# A minibinder for a helical surface of a Nocardia MarR regulator

The binder covers a helical stretch of a MarR family winged helix-turn-helix transcriptional regulator from Nocardia. This surface mixes small side chains with larger nonpolar ones and has arginines toward one end. All structures and outcomes here are model predictions, untested by experiment.

Target sequence: MAEGIEVAADSADVTRDGLEAAIARDIRALTAVSDQISHLFAHSNNLRPNDFRALMYIATADAEGSPLTAGGLGALLGLSPAAITYLVERLIESGHIEREPDELDKRRVLLHYSGYGMTVAAGFFTPVSLRTRSAMADMPDADLRTTHRVLTAIVGALREHSAAAGSGPDGPDQGRQDQMRGGGATARRDGW

Starting three-helix binder: MRRRRLTEEEALERLYELYERYESGEMSSRELAESVYELIRYLPPDIDPMEFFRKFERWYLRRR

Folding the sequences together gives this model.
């Protein structure tokens, strides 16, 4: 009734619209802080920001059993062939990645995260992981399962959006529709 | 004495010490990466390094 309005006004996040808005803000904050962490990692290891993004793509492709070529990595990063060649050489020279000829197609060269690179990444991410695990320590497992389900749905939706934008009239004019799937946001993020 | 492989428990304790020195500012990120990489080379050969880091996280959280 009228007296319950004051309590309801304290609970803006309980409405569906309020919860969705809060989640959108949370995703933007997470994206921003993840970018800051990427810059810290790159700076501390004499890497450039795109070097860290490249390492993340290479690590993900390795974990999925579908290692990248330099061309595939360049497409994900939106880099010219010359720029990706320079980036790959820098990462090899610093010891973070290795080349491997593809046994099935000798014309292809695959990129792999090196043992040194994996150790550097693990060393960097373990303290970050400990902080996030500590932040969640008192949360019930049911909340974590729900959070995982929500984040999975959102990541899927954003990947679909990114793929569709890449295929449309304003896309980068490519015949394939899969290059945005692994790369996340388009290069025009600054324009928002 | 000749360098030998570490037991898993020895390796967990060494990694803890490395992270404590890093968190205190005694080590740079580069020094940490090099020291962690060297530590991993002395793990028993049947231990997957990525599983070792996950075990360390559980071990660390229980000890705090």
């Amino acid at each position: 009734m009228a007296e319950g309005i004051e309590v309801a006004a304290d609970s803006a996040d309980v409405t569906r619209d309020g919860l969705e808005a809060a989640i959108a803000r949370d995703i933007r904050a997470l994206t921003a802080v993840s970018d800051q962490i990427s810059h810290l990692f790159a700076h501390s290891n004499n890497l450039r920001p795109n070097d860290f993004r490249a390492l993340m793509y290479i690590a993900t492709a390795d974990a999925e059993g579908s290692p990248l070529t330099a061309g595939g990595l360049g497409a994900l990063l939106g880099l010219s062939p010359a720029a990706i060649t320079y980036l790959v050489e820098r990462l090899i020279e610093s010891g973070h990645i290795e080349r491997e000829p593809d046994e099935l197609d000798k014309r292809r060269v695959l990129l792999h995260y090196s043992g040194y690179g994996m150790t550097v990444a693990a060393g960097f991410f373990t303290p970050v992981s400990l902080r996030t695990r500590s932040a969640m320590a008192d949360m019930p497992d049911a909340d974590l399962r729900t959070t995982h389900r929500v984040l999975t749905a959102i990541v899927g939706a954003l990947r679909e959006h990114s793929a569709a934008a890449g295929s449309g009239p304003d896309g980068p004019d490519q015949g394939r529709q899969d290059q945005m799937r692994g790369g996340g946001a388009t290069a025009r993020r600054d324009g928002w | 004495m000749r360098r030998r492989r570490l037991t898993e428990e020895e390796a967990l304790e060494r990694l803890y010490e490395l992270y404590e020195r890093y968190e205190s500012g005694e080590m740079s990120s580069r020094e940490l990466a090099e020291s962690v990489y060297e530590l991993i080379r002395y793990l028993p050969p049947d231990i997957d390094p990525m599983e070792f880091f996950r075990k360390f996280e559980r071990w660390y959280l229980r000890r705090r």

Substitutions are always in the binder, and residues numbered above 64 are the target's. The starting design is the initial running best.

## 1. Positions 19, 40, 57 and 60

This mutant has glutamine in place of Tyr19, methionine in place of Ile40, leucine in place of Glu57 and phenylalanine in place of Tyr60. Tyr19 touches Thr126 and Pro127, Ile40 touches Thr119, and Tyr60 touches Leu130. Glu57 also meets Leu130, hydrogen-bonds to Ser129 and forms a salt bridge with Arg133.

Following these substitutions, the complex shows impaired predicted binding. The mutant cannot be placed reliably. Leucine can make neither of the glutamate's polar bonds, which may contribute.

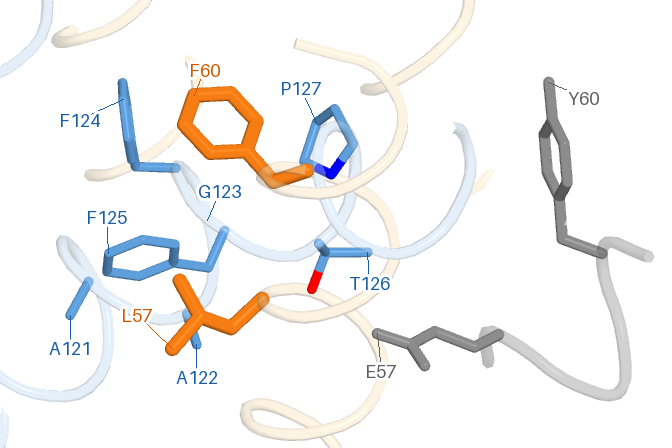
Leu57 and Phe60, overlaid on the earlier pose with target residues Ala121 to Pro127, showing old side chains gray, new ones orange and the target blue. These views use one predicted model apiece and draw its polar contacts as dashes; the text goes by what most predictions agree on, which may be fewer bonds.

## 2. Positions 57 and 61

Phenylalanine goes in place of Glu57, the partner of Ser129 and Arg133, and tryptophan in place of Leu61, which lies against Leu130 and Arg133.

Predicted binding after these substitutions is reduced. No dependable binding geometry emerges; lost charge pairing or crowding by the rings could be responsible.

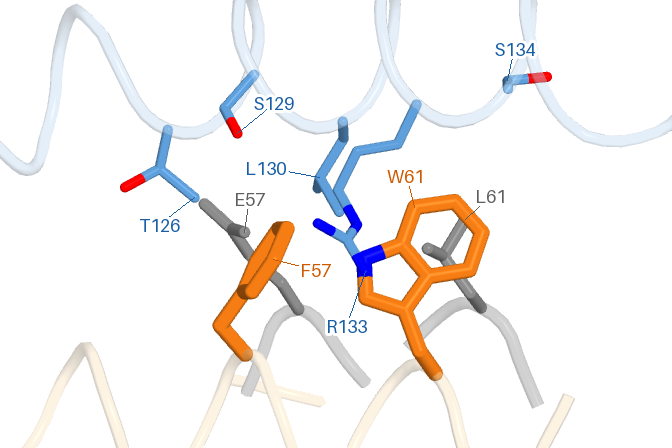
Phe57 and Trp61 with target Ser129, Leu130 and Arg133.

## 3. Positions 36 and 53

Lysine goes in place of Val36, which has no consistent target contact, and methionine in place of Phe53, which rests on Ala122.

Relative to the running best, the pair makes the modelled interaction weaker. The binder's placement is uncertain. A flexible chain may cover the small alanine less well than a ring, or the added charge may be unwelcome.

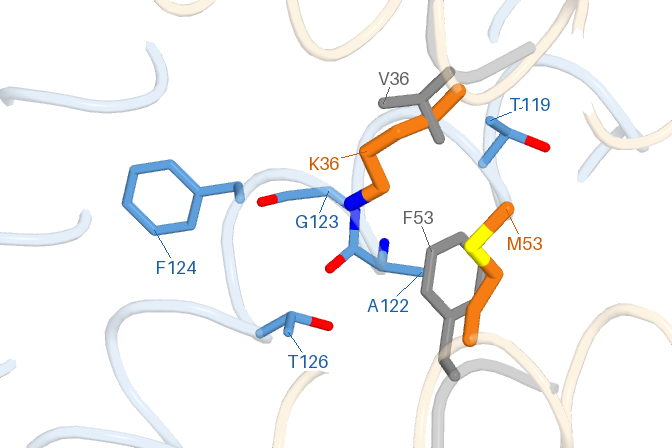
Lys36 and Met53, overlaid on the earlier pose with target Thr119, Ala122 and Gly123.

## 4. Positions 32, 40, 49 and 58

This mutant has phenylalanine in place of Leu32, methionine in place of both Ile40 and Pro49, and leucine in place of Arg58. Leu32 grazes Gly123, Ile40 touches Thr119, and the other two have no regular partner.

The set is expected to raise affinity and becomes the running best. Phe32 settles on Gly123, Met49 on Thr119 and Leu58 on Arg133, while Met40 loses contact. The binder shifts, bringing Tyr22 to Gly123 and Ala33 to Tyr116 and Thr119, and parting Tyr37 from Tyr116 and Met50 from Ala122.

Glycine leaves backbone exposed for a ring to cover, and removing Arg58 may ease repulsion from Arg133, but no substitution is tested alone.

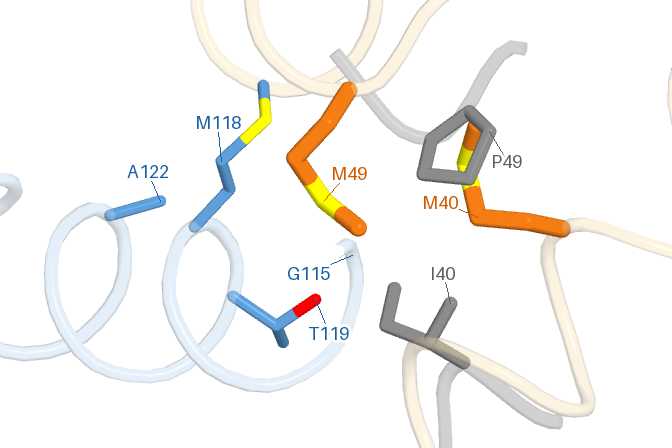
Met49 and Met40 with target Gly115, Met118, Thr119 and Ala122.

## 5. Positions 29, 36 and 50

Leucine goes in place of Ser29, and alanine in place of both Val36 and Met50. Ser29 is free of the target, while Val36 now touches Thr119 and Met50 touches Met118.

The mutant's predicted engagement with the target intensifies, and it becomes the running best. Leu29 reaches Gly123 and Phe124, Ala36 retains Thr119, and Ala50 only brushes Met118. Hydrogen bonds form from Tyr22 to the Gly123 backbone and from the Ala33 backbone to Thr119. Glu23 gains Pro127, while Met49 leaves Thr119. Added nonpolar cover and smaller side chains may together seat the helices more closely.

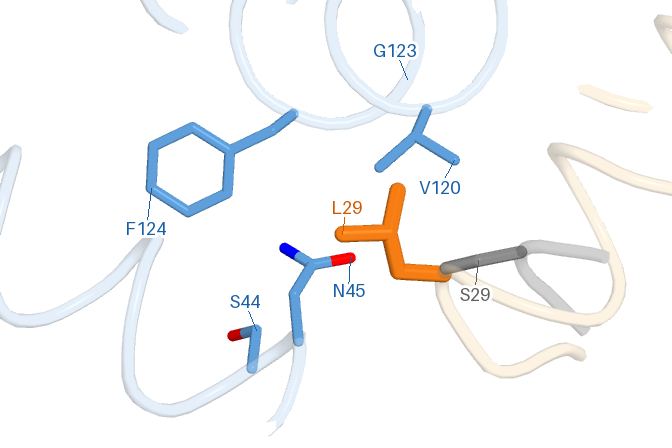
Leu29 with target Val120, Gly123 and Phe124.

## 6. Position 2

Proline goes in place of Arg2, a loop residue without lasting target contact.

Per the model, this probably leaves recognition intact, and the running best stands. Pro2 is also away from the target, which likely explains the tolerance. The Glu23 contact with Pro127 lapses without evident cost.

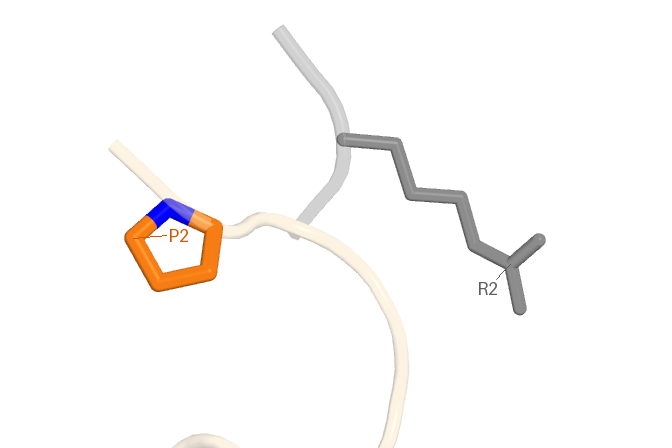
Proline in place of Arg2, with the old binder overlaid on the new pose and no target residue near enough to draw.

## 7. Position 23

Methionine goes in place of Glu23, which touches Pro127 in the running best.

Following this substitution, the complex shows improved predicted binding, and the mutant becomes the running best. Met23 keeps the same partner. A nonpolar side chain probably suits the proline ring better than a carboxylate, which is costly to shield from water.

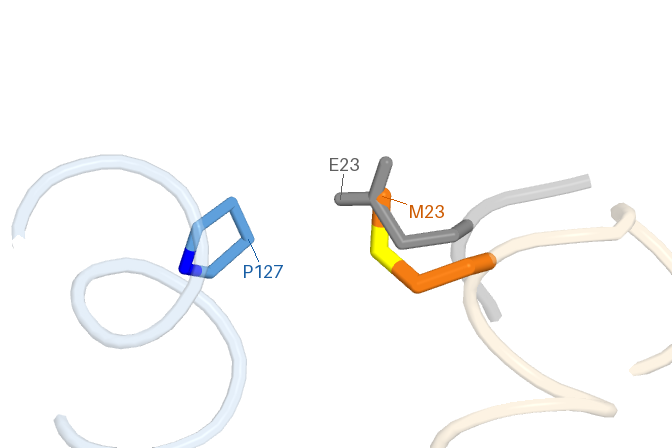
Met23 with target Pro127.

## 8. Positions 34 and 64

Methionine goes in place of Glu34, which contacts Tyr116, and tyrosine in place of Arg64, which skims Ser134.

Predicted binding after these substitutions is essentially unchanged, so neither is kept. Met34 meets Tyr116 only lightly and Tyr64 has no stable partner, suggesting that both positions are peripheral.

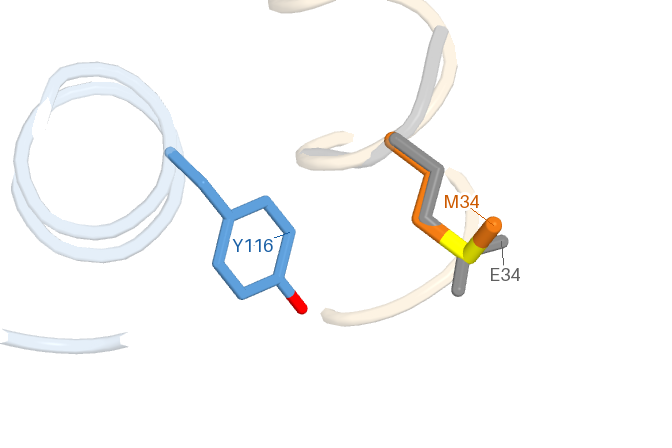
Met34 with target Tyr116.

## 9. Positions 37 and 54

Lysine goes in place of Tyr37, which now covers Gly115, Tyr116 and Thr119, and tyrosine in place of Arg54, which grazes Arg133.

Relative to the running best, the pair makes the modelled interaction much weaker. No trustworthy arrangement is found. Trading a broad ring for a charged chain on this uncharged patch is a plausible cause, though Tyr54 may contribute.

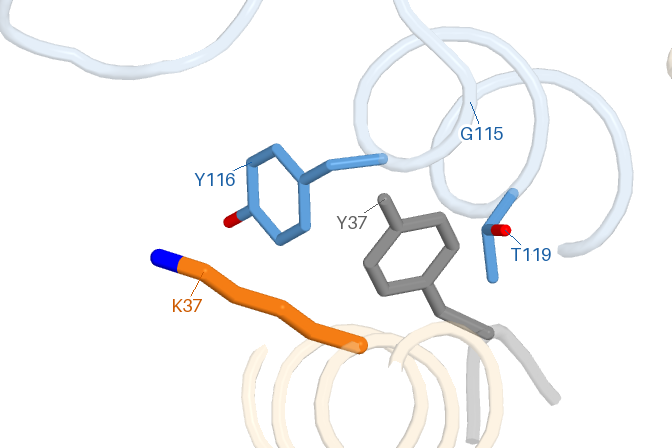
Lys37 with target Gly115, Tyr116 and Thr119.

## 10. Positions 50 and 64

Tyrosine goes in place of Ala50 and phenylalanine in place of Arg64. The old residues lightly touch Met118 and Ser134, respectively.

The pair is expected to lower affinity and is dropped. Tyr50 gains no better hold on Met118, Phe64 has no consistent contact, and Met49 loses a contact with Gly115. Since a ring at 64 was tolerated in mutant 8, Tyr50 disturbing its neighbour is the likelier cause.

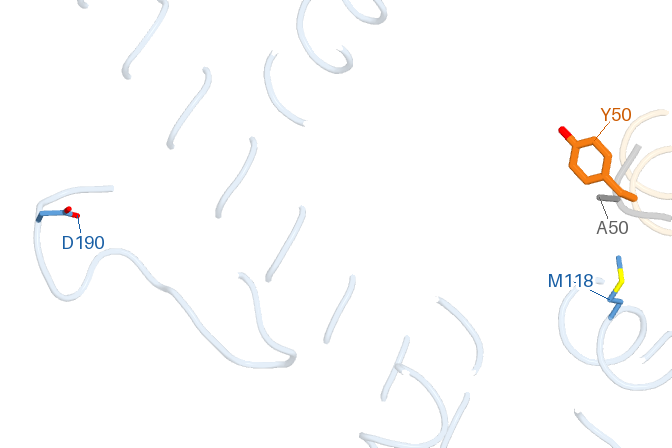
Tyr50 with target Met118 and Asp190.

## 11. Positions 29, 33 and 53

This mutant has serine in place of Leu29, valine in place of Ala33 and tyrosine in place of Phe53. Leu29 covers Val120, Gly123 and Phe124. Ala33 fits against Tyr116, Thr119 and Val120, with its backbone bond to Thr119, and Phe53 touches Thr119 and Ala122.

The mutant's predicted engagement fades sharply. Ser29 loses contact, Val33 loses Thr119 and the bond, and Tyr22 and Ala36 part from Gly123 and Thr119, respectively. Tyr53 keeps its partners and adds a hydrogen bond to Thr119, which does not rescue the mutant. Serine probably leaves the nonpolar patch bare, while valine may wedge the helices apart.

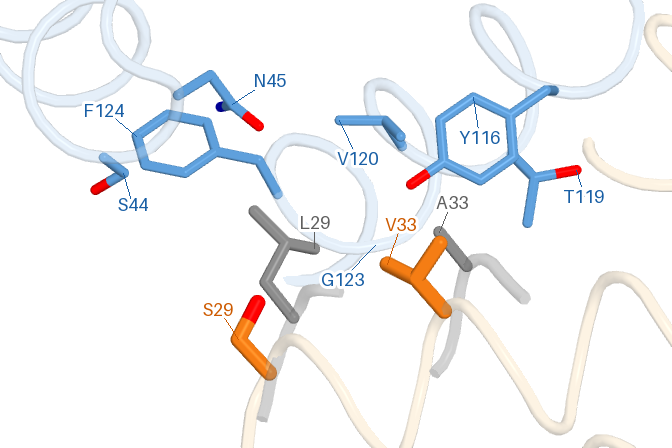
Val33 and Ser29 with target Tyr116, Thr119, Val120, Gly123 and Phe124.

## 12. Positions 29, 34 and 37

Methionine goes in place of Leu29, arginine in place of Glu34 and asparagine in place of Tyr37. The old residues together span the target from Gly115 to Phe124, with Glu34 on Tyr116.

Per the model, the set probably impairs recognition severely. Met29 retains only Phe124, and Arg34 just brushes Tyr116. Asn37 touches Tyr116 and hydrogen-bonds to its backbone but gives up Gly115 and Thr119. The lost coverage seems to outweigh the new bond.

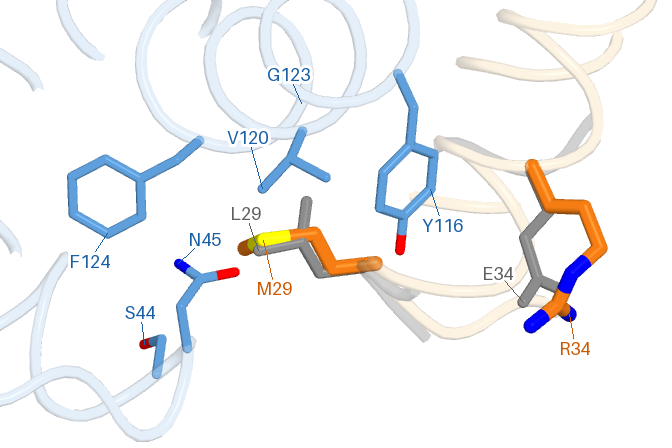
Met29 and Arg34 with target Tyr116, Val120, Gly123 and Phe124.

## 13. Positions 29 and 57

Tyrosine goes in place of Leu29, on the patch around Gly123, and aspartate in place of Glu57, which bonds to Ser129 and Arg133.

Following these substitutions, the complex shows greatly impaired predicted binding. The binder's position cannot be resolved. Tyrosine may be too large, and aspartate, though still negative, may be too short.

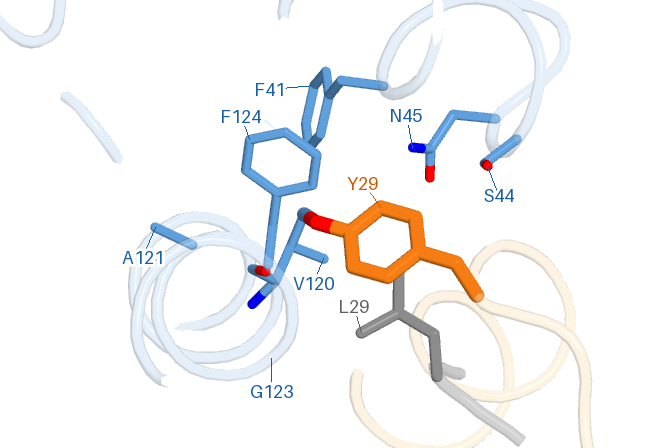
Tyr29 with target Asn45, Val120, Gly123 and Phe124.

## 14. Positions 15 and 48

Tyrosine goes in place of Leu15 in the first helix, and serine in place of Asp48 in a loop. Neither old residue regularly meets the target.

Predicted binding after these substitutions is improved, making this the running best. Tyr15 grazes Ala122, Ser48 stays clear of the target, and Phe53 gains Met118. These small contact changes do not clearly explain the gain.

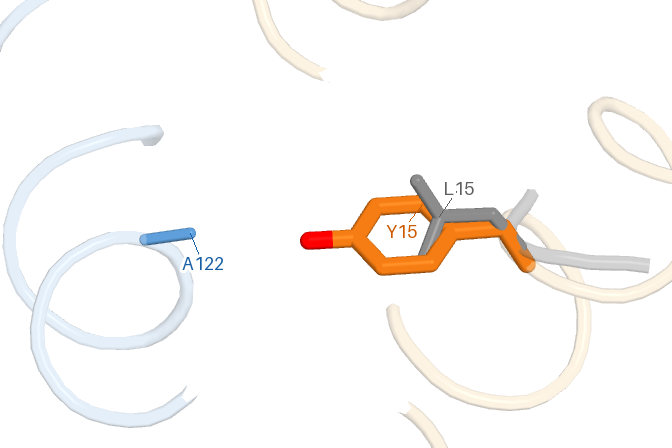
Tyr15 with target Ala122.

## 15. Positions 20 and 57

Aspartate goes in place of Glu20, which has no steady partner, and tyrosine in place of Glu57, which touches Leu130 and bonds to Ser129 and Arg133.

Relative to the running best, the pair makes the modelled interaction much weaker. Asp20 remains out of contact. Tyr57 lies against Ser129, Leu130 and Arg133 and hydrogen-bonds to the Ser129 backbone, but the salt bridge is gone and Phe56 leaves Thr126. Position 57 probably needs both glutamate's charge and its reach, although it is never changed alone.

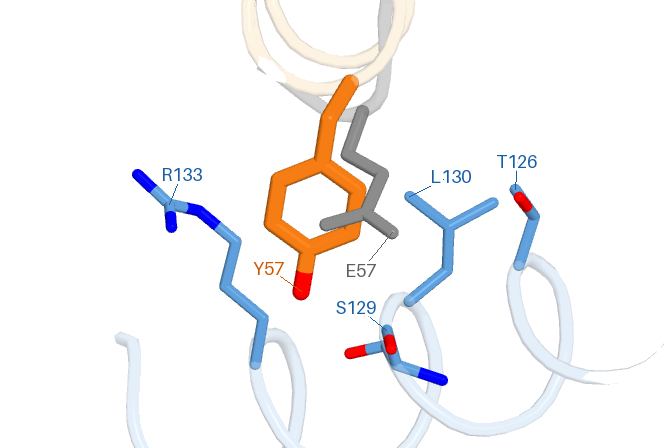
Tyr57 with target Thr126, Ser129, Leu130 and Arg133.

## What the target wants

The overall best is mutant 14, which combines the substitutions of mutants 4, 5, 7 and 14. Its interface is confidently modelled, and its predicted binding is far better than the starting design's.

Final sequence: MRRRRLTEEEALERYYELYERYMSGEMSLREFAESAYELMRYLPPDISMAEFFRKFELWYLRRR

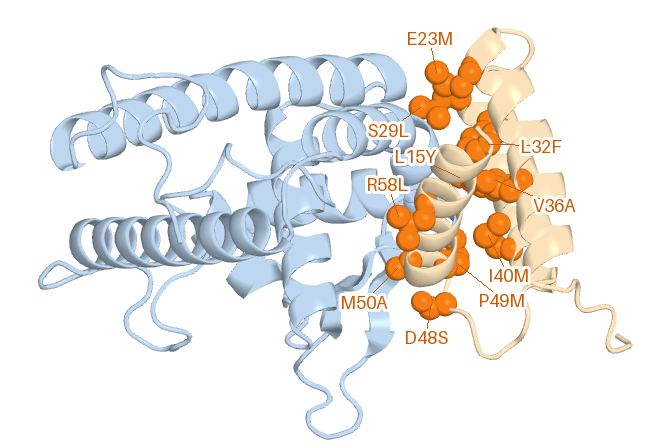
The final complex, with the target pale blue, the binder pale orange and side chains that differ from the start as orange spheres.

The predictions favor close, largely nonpolar coverage of the target helices. On the binder's second helix, that means leucine at 29 over Val120, Gly123 and Phe124, small alanines at 33 and 36 against Thr119, and rings at 32 and 37 over Gly123 and Gly115. The first helix supplies Tyr19 on Thr126 and Pro127, Tyr22 bonded to the Gly123 backbone, and methionine at 23 on Pro127, the only gain traced to a single substitution.

On the third helix, the favored design covers Gly115 to Thr126 with Met49, Phe53 and Phe56. Glutamate at 57 bonds to Ser129 and Arg133, while Leu58, Tyr60 and Leu61 surround Leu130 and Arg133.

The predictions argue against replacing Glu57, Leu29, Tyr37 or Phe53, adding bulk at 33 or 50, and trading nonpolar coverage for a hydrogen bond. These cautions all come from combined substitutions, so each position's share remains an inference.